# Reading a nanobody's interface with ribonuclease P protein component 4

The target, ribonuclease P protein component 4 from Sulfolobaceae: MRRKNQIKKRIIELIELAYNTAKSGNLELAREYVKLAEMYSRKGKVEIPLKYKRMFCRKCYTPLIIGVTERRRMRSKILIRTCLICNWQRRYVLSGNKRSDKENES

The starting nanobody: DVQLVESGGGLVQPGGSLRLSCAASGFTSSIRVMGWFRQAPGKEREFIGSINVSFGETFYAVSEKGRFTISRDNSKNTLYLQMNSLRPEDTAVYYCAALAYLGGKYSLYWGQGTLVTVSS

Predicted complex (target, then binder):
Amino acid sequence: MRRKNQIKKRIIELIELAYNTAKSGNLELAREYVKLAEMYSRKGKVEIPLKYKRMFCRKCYTPLIIGVTERRRMRSKILIRTCLICNWQRRYVLSGNKRSDKENES
Amino acid sequence: DVQLVESGGGLVQPGGSLRLSCAASGFTSSIRVMGWFRQAPGKEREFIGSINVSFGETFYAVSEKGRFTISRDNSKNTLYLQMNSLRPEDTAVYYCAALAYLGGKYSLYWGQGTLVTVSS
Repeated sequence: MRRKNQIKKRIIELIELAYNTAKSGNLELAREYVKLAEMYSRKGKVEIPLKYKRMFCRKCYTPLIIGVTERRRMRSKILIRTCLICNWQRRYVLSGNKRSDKENES
Repeated sequence: DVQLVESGGGLVQPGGSLRLSCAASGFTSSIRVMGWFRQAPGKEREFIGSINVSFGETFYAVSEKGRFTISRDNSKNTLYLQMNSLRPEDTAVYYCAALAYLGGKYSLYWGQGTLVTVSS
């Protein structure tokens, strides 16, 4: 049995649970599920897949629901995502198929 | 805490227009963002657009292509969705959502939904 594969599945399940919990209205519980996923990642030395890393605010751990807990803006081919809970920003360069991540605080 | 009630759904012909309303009550000064979502049968709930309550900035899903307009009447705590050039694929239950800051925390509230059917 591959122990790291089982840890990765648990991390993904927790982040999906966090997102659905946030959509149902319980942002505090949703953040706790994200924090638990982060703890499994740290203790198990298993990276959270990029798709799932981008589902929550990296500063306050709130799941990012477009238009509600996050805002998206375009500035000269740069996608800017802002967490509306803590104002943390992440920038993506949309040139071709390549993306660059930048972290900013407002 | 915050209560949201959608209205204005119904049966409409393709190409027609419809305006949905979402009346907010309870701790409405705590509302920071309001938005519209929809859910067609067998599909996940889809973001349409939202408005920042403080300065009125709107944000729309890329797929909207200008057919839908969000506005808010601050004096009535009512969010509107104007839908034009309606198509059968717009058939869905439409939901209002509000992000509120109350008691030192953010919470997300949903209405019960209003059905829009686009059919001849």

The site centered on a target loop, Ile65 to Val68, covered by binder framework residues Phe37 and Phe47 and by the binding loops CDR2 and CDR3. Around it lay the target's helical Lys23 and Glu28, its basic Arg71 to Arg73, and its hydrophobic Ile85.

All structures and outcomes here were computed, not measured, so every verdict on binding is a prediction. Numbering is sequential along each chain rather than by an antibody scheme, and residues belong to the binder unless marked as the target's.

## Mutant 1

Serine in place of Glu57 and valine in place of Ala100 rendered the binder far more potent in predicted binding, making this the running best. Glu57 had formed a salt bridge with target Arg73, whereas Ser57 made no lasting contact, and neither did either residue at position 100. The contacts did not explain the gain, but they showed that a design could improve despite losing a salt bridge.

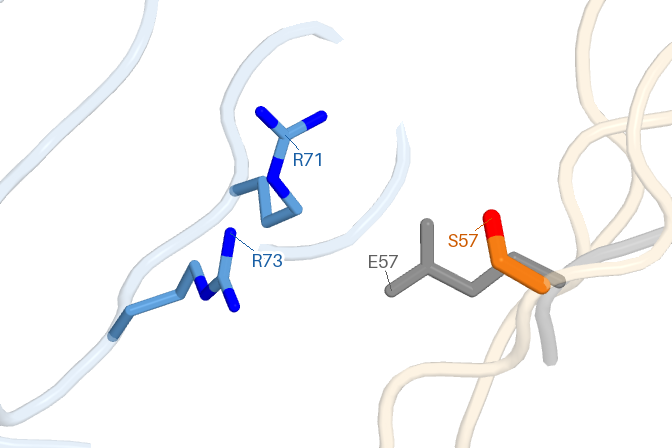
Serine (orange) in place of Glu57 (gray), with target Arg71 and Arg73 (blue). Only one of the repeated predictions is pictured each time, with dashes for its possible hydrogen bonds; the description keeps to bonds found in a majority of the models.

## Mutant 2

With phenylalanine in place of Tyr106 and arginine in place of Leu108, predicted binding came out far weaker than for the running best. In CDR3, Tyr106 had rested against target Ile85, and Leu108 against target Val68. The mutant could not be placed reliably. A charge beside that valine may have been costly, as may losing the tyrosine's hydroxyl.

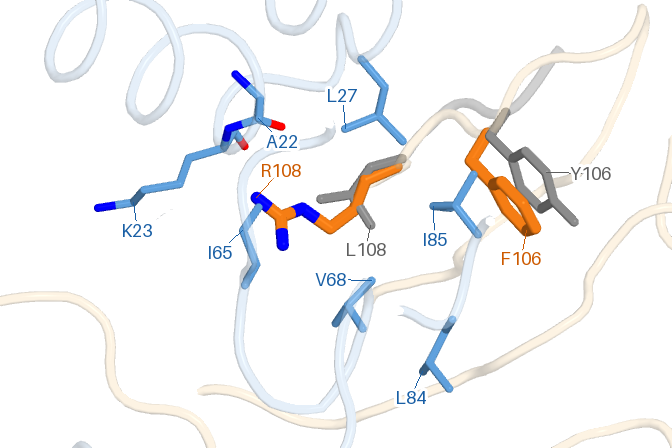
Phe106 and Arg108 overlaid on the earlier pose, with target Leu27, Val68 and Ile85.

## Mutant 3

The modelled effect of glutamate in place of Phe59 and arginine in place of Lys105 was strongly unfavorable. Phe59, in CDR2, had spanned target Ile66, Gly67, Arg71 and Arg72. Glutamate still touched target Arg71 and hydrogen-bonded to the backbone of target Arg72, but left the loop. Since Arg105 lay against target Glu28 as lysine had, the missing ring seemed the likelier cause.

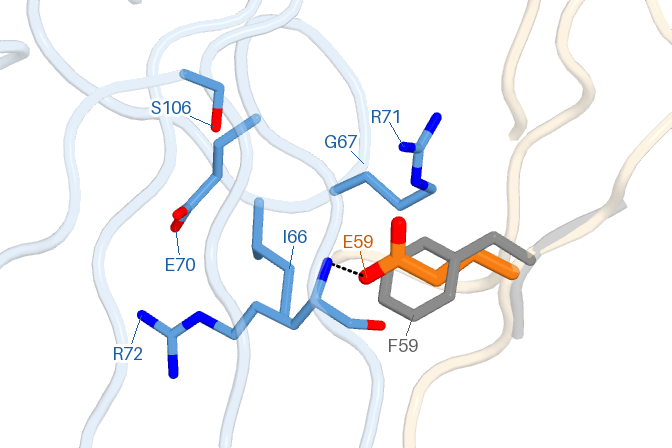
Glutamate in place of Phe59, with target Ile66, Gly67, Arg71 and Arg72.

## Mutant 4

As for threonine in place of Ser50 and asparagine in place of Tyr106, the binder ended up with far worse predicted binding. Ser50, in CDR2, had nestled against target Gly67 and hydrogen-bonded to its backbone. No trustworthy complex emerged. Threonine's extra methyl may have crowded that close approach, or asparagine may have covered target Ile85 poorly.

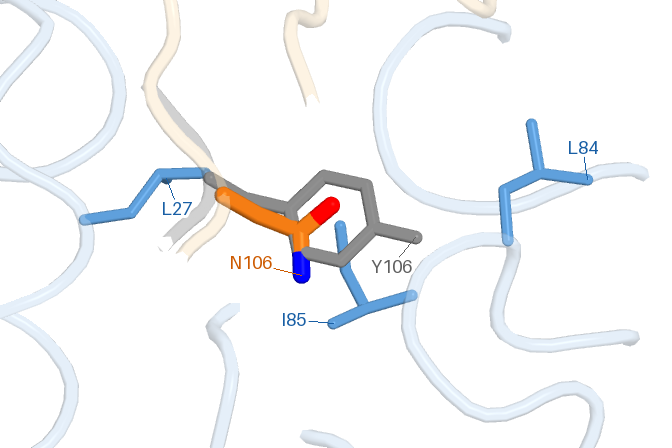
Asparagine in place of Tyr106, with target Leu27, Leu84 and Ile85.

## Mutant 5

Tyrosine in place of both Ser50 and Phe59 rendered the binder far less potent in the model. Both original residues had touched target Gly67, where the absence of a side chain let the binder come close. Added bulk plausibly spoiled that fit, although the mutant's position was too uncertain to confirm it.

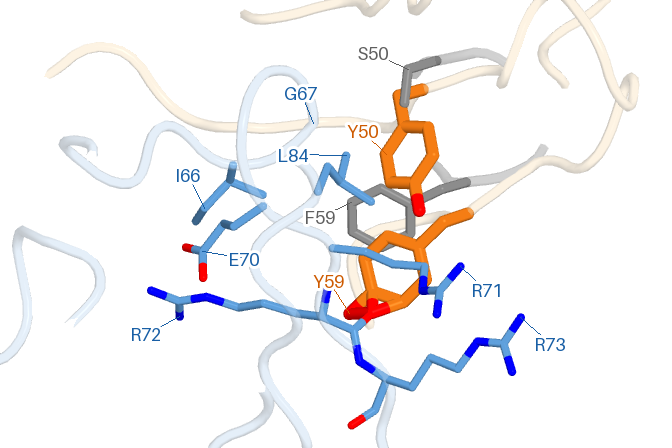
Tyrosines in place of Ser50 and Phe59, with target Ile66, Gly67 and Arg71.

## Mutant 6

With glutamine in place of Phe59 and lysine in place of Tyr106, computed binding came out far weaker, and the arrangement was unresolved. The rings had covered target Ile66 and Ile85 respectively. Flexible polar chains were probably poor substitutes against these greasy surfaces.

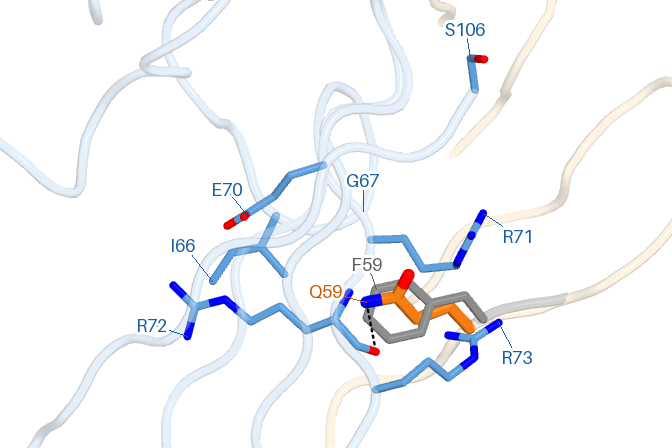
Glutamine in place of Phe59, with target Ile66, Gly67, Arg71 and Arg72.

## Mutant 7

Lysine in place of Ser107 and valine in place of Leu108 had a strongly unfavorable effect on predicted binding. Ser107 had grazed target Gly25 and Leu27, and lysine pressed against that glycine. Val108 kept leucine's backbone hydrogen bond to target Gly25 and its contact with target Val68, adding target Leu27. Elsewhere, Phe59 lost target Gly67, hinting that the local gains came with a poorer overall fit.

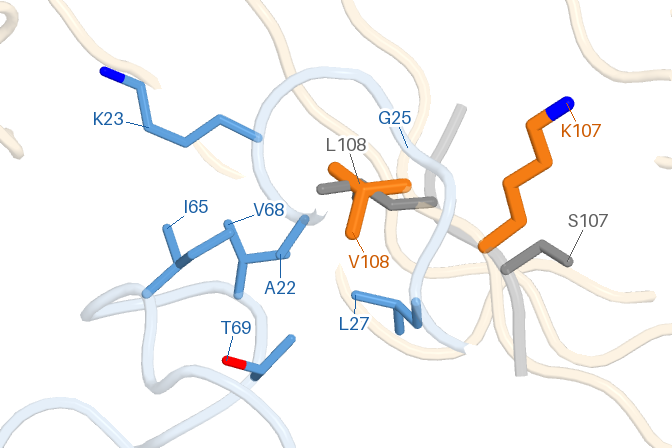
Lysine in place of Ser107 and valine in place of Leu108, with target Gly25, Leu27 and Val68.

## Mutant 8

As for aspartate in place of Phe55 and valine in place of Ser107, the binder ended up binding better in the model, and both swaps were carried forward. Position 55 had no persistent target partner before or after, and Val107 only brushed target Gly25 and Leu27, as serine had. A negative charge might have suited this basic target, but the contacts offered no explanation.

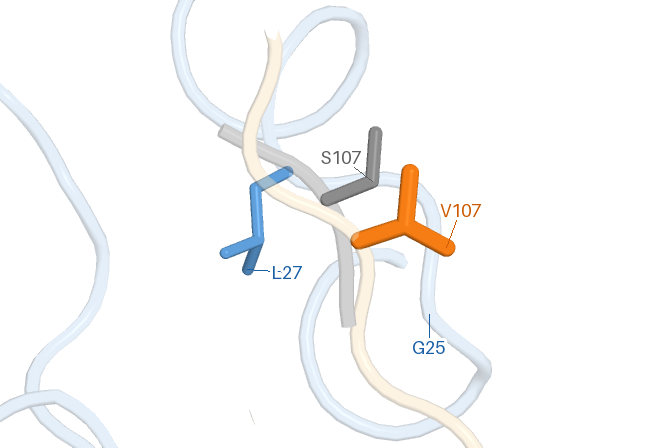
Valine in place of Ser107, with target Gly25 and Leu27.

## Mutant 9

Lysine in place of Asn52 rendered the binder more potent in predicted binding and joined the running best. Asn52, in CDR2, had held no regular contact. Lysine lay against target Arg71, and Ser57 gained a backbone hydrogen bond with that same arginine. Like charges repel, but both side chains have long hydrocarbon stems, and packing plus the new bond apparently outweighed the repulsion.

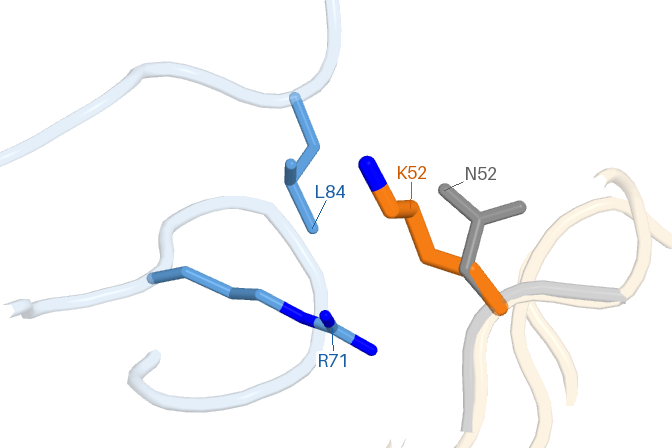
Lysine in place of Asn52, with target Arg71 and Leu84.

## Mutant 10

With tryptophan in place of Lys52 and serine in place of Leu99, predicted binding came out far weaker than for the running best. Lys52 had met target Arg71, and Leu99, in CDR3, target Val68. Without a dependable structure, crowding by tryptophan and loss of leucine's hydrophobic cover both remained possible causes.

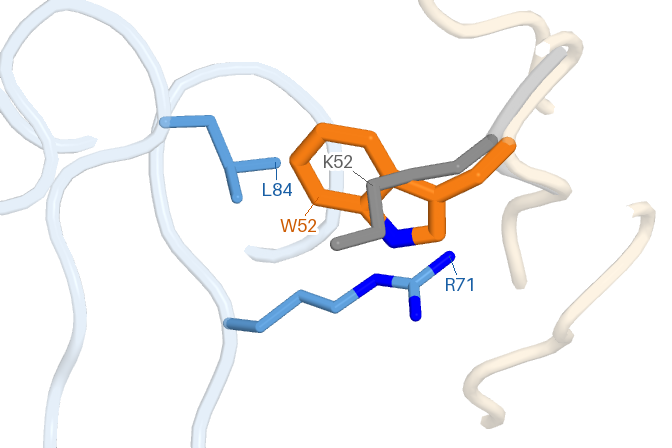
Tryptophan in place of Lys52, overlaid on the earlier pose, with target Arg71 and Leu84.

## Mutant 11

The computed effect of glycine in place of Lys52 and leucine in place of Tyr106 was strongly unfavorable. Tyr106 by then touched target Leu27 as well as target Ile85. The new contacts were uncertain, but glycine had no side chain to offer target Arg71, and leucine may have lacked the ring's reach.

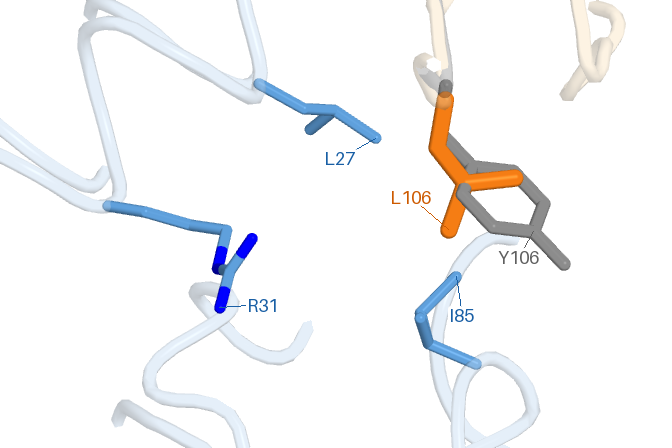
Leucine in place of Tyr106, with target Leu27, Arg31 and Ile85.

## Mutant 12

As for tryptophan in place of Ile51, the binder was predicted to bind about as well as before, and the swap was not kept. Both residues merely skimmed target Arg71, suggesting that this CDR2 side chain contributed little to the interface.

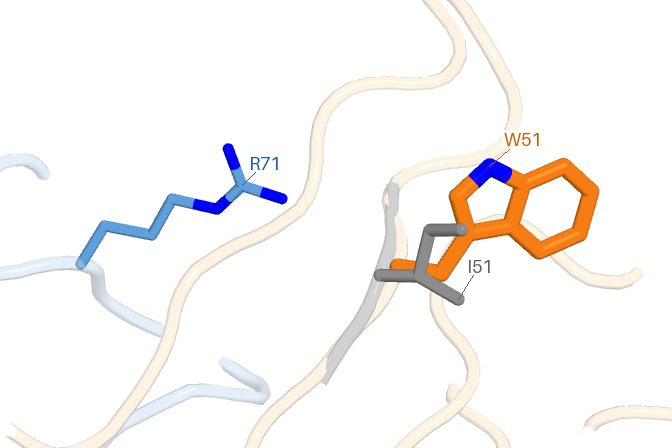
Tryptophan in place of Ile51, with target Arg71.

## Mutant 13

Glutamine in place of Ile51 rendered the binder neither more nor less potent in the model, so isoleucine stayed. Contact with target Arg71 remained marginal. Tolerance of both a bulky aromatic and a polar amide supported a peripheral role.

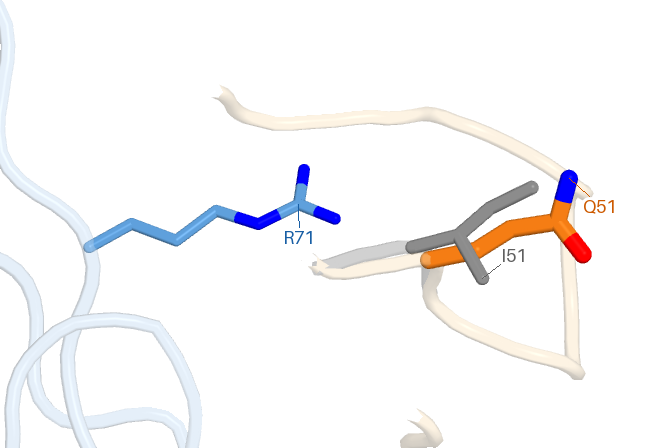
Glutamine in place of Ile51, with target Arg71.

## Mutant 14

With aspartate in place of Val33 and arginine in place of Tyr106, predicted binding came out far weaker, with no settled placement. Val33, in CDR1, had lightly touched target Gly67, Val68 and Leu84, while Tyr106 had covered target Leu27 and Ile85. Both swaps put charges at nonpolar surfaces, where shedding water was probably expensive.

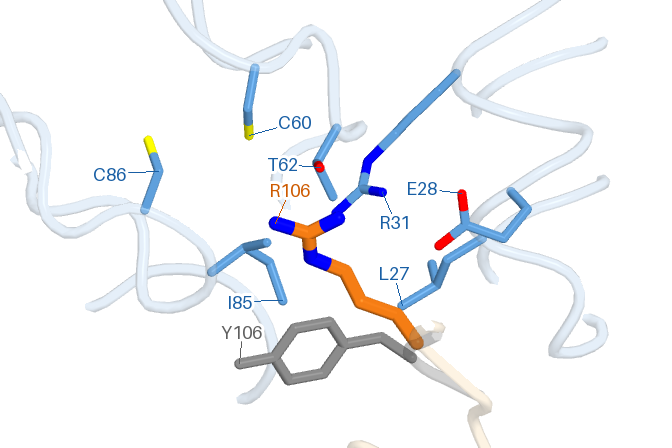
Arginine in place of Tyr106, overlaid on the earlier pose, with target Leu27, Glu28 and Ile85.

## Mutant 15

Tryptophan in place of Lys52 and asparagine in place of Leu108 were strongly unfavorable for modelled binding, and the geometry was unclear. Leu108 had sat against target Gly25 and Val68, a spot probably ill suited to a polar amide. Replacing the lysine beside target Arg71 could equally have contributed.

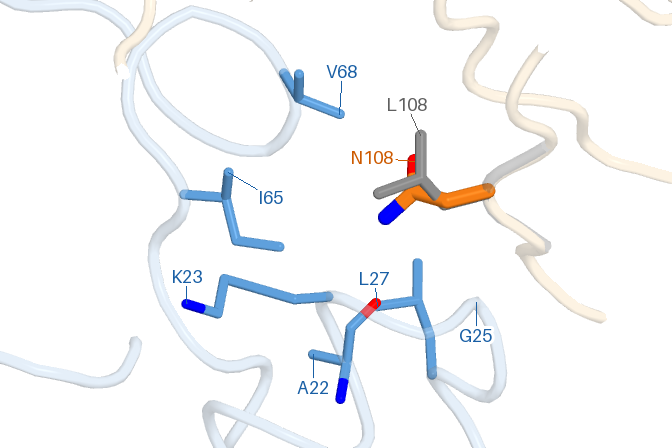
Asparagine in place of Leu108, overlaid on the earlier pose, with target Gly25, Leu27 and Val68.

## Mutant 16

As for arginine in place of Lys52 and phenylalanine in place of Leu108, predicted binding ended up far worse. Arg52 stayed near target Arg71 but lost lysine's packing, presumably leaving the repulsion uncompensated. Phe108 kept leucine's contacts and reached target Leu27, which Tyr106 lost. Preserving charge and hydrophobicity was evidently not enough.

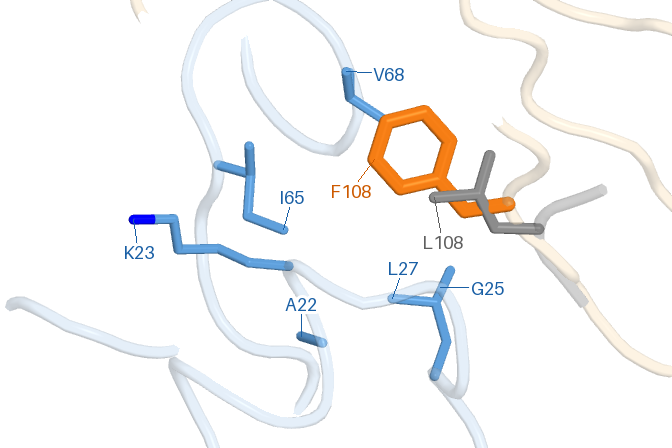
Phenylalanine in place of Leu108, with target Gly25, Leu27 and Val68.

## Mutant 17

Methionine in place of Lys105 rendered the binder less potent in predicted binding. Both CDR3 side chains lay against target Glu28, so the likely loss was attraction between opposite charges. Lys105 had formed a salt bridge there in the starting design, although the running best showed only packing.

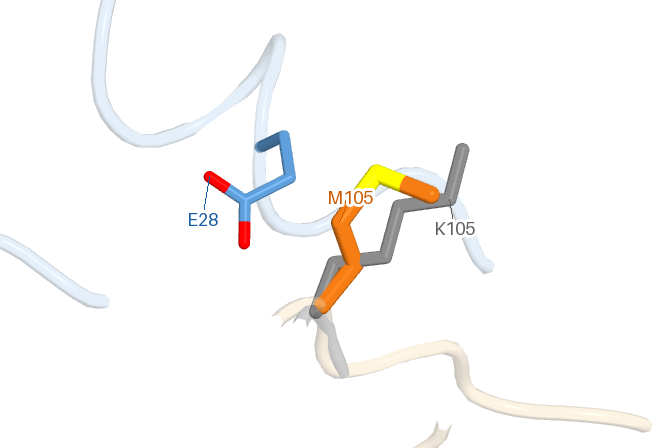
Methionine in place of Lys105, with target Glu28.

## Mutant 18

With isoleucine in place of both Val33 and Val107, computed binding came out about equal to the running best, and neither swap was kept. Ile33 firmed up valine's faint contact with target Leu84, while position 107 still only grazed target Gly25 and Leu27. These edge positions seemed to accept slightly more bulk without rewarding it.

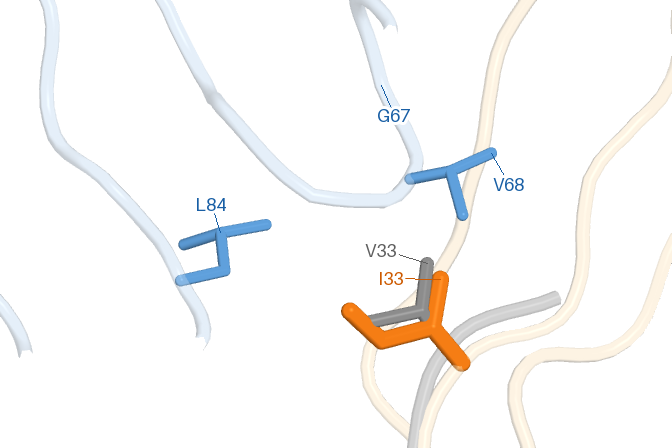
Isoleucine in place of Val33, with target Gly67, Val68 and Leu84.

## Mutant 19

The predicted effect of methionine in place of Ser50 and threonine in place of Phe59 was strongly unfavorable, and the model gave no reliable complex. Methionine lacked serine's hydroxyl for bonding to target Gly67, and threonine was probably too small to span from target Ile66 to Arg72 as the ring had.

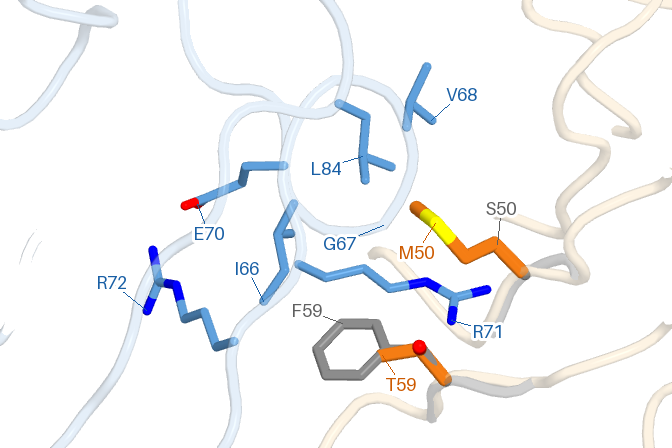
Met50 and Thr59 overlaid on the earlier pose, with target Ile66, Gly67, Arg71 and Arg72.

## The overall best

Mutant 9 ranked highest, with predicted binding far better than the start and a confidently modelled interface. It carried Lys52, Asp55, Ser57, Val100 and Val107.

Its sequence: DVQLVESGGGLVQPGGSLRLSCAASGFTSSIRVMGWFRQAPGKEREFIGSIKVSDGSTFYAVSEKGRFTISRDNSKNTLYLQMNSLRPEDTAVYYCAALVYLGGKYVLYWGQGTLVTVSS

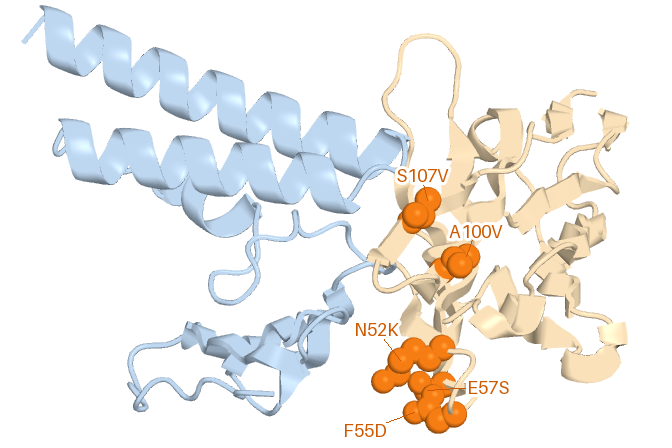
The final complex, with the target pale blue, the binder pale orange, and side chains differing from the start as orange spheres.

## What this target wants from a binder

The predictions favored close hydrophobic cover of the central target loop: Phe47 and Phe59 over target Ile66 and Gly67, and Phe37, Leu99 and Leu108 around target Val68. Tyr106 extended that cover to target Leu27 and Ile85. Hydrogen bonds to the target's backbone ran from small Ser50 to target Gly67, from Leu108 to target Gly25, and from Trp110 to target Lys23.

Around this core, the predictions favored lysine at position 52, beside target Arg71, and at 105, beside target Glu28, each supported by a single swap. In the final model, Ser57 also hydrogen-bonded to target Arg71, and Glu44 formed a salt bridge with target Lys23.

The predictions argued against enlarging Ser50, putting charges against the nonpolar patches, or replacing Phe59, Tyr106 or Leu108, even with similar residues. Those swaps always came in pairs, so individual blame remained an inference. Position 51 offered the clearest freedom, with little predicted gain or loss.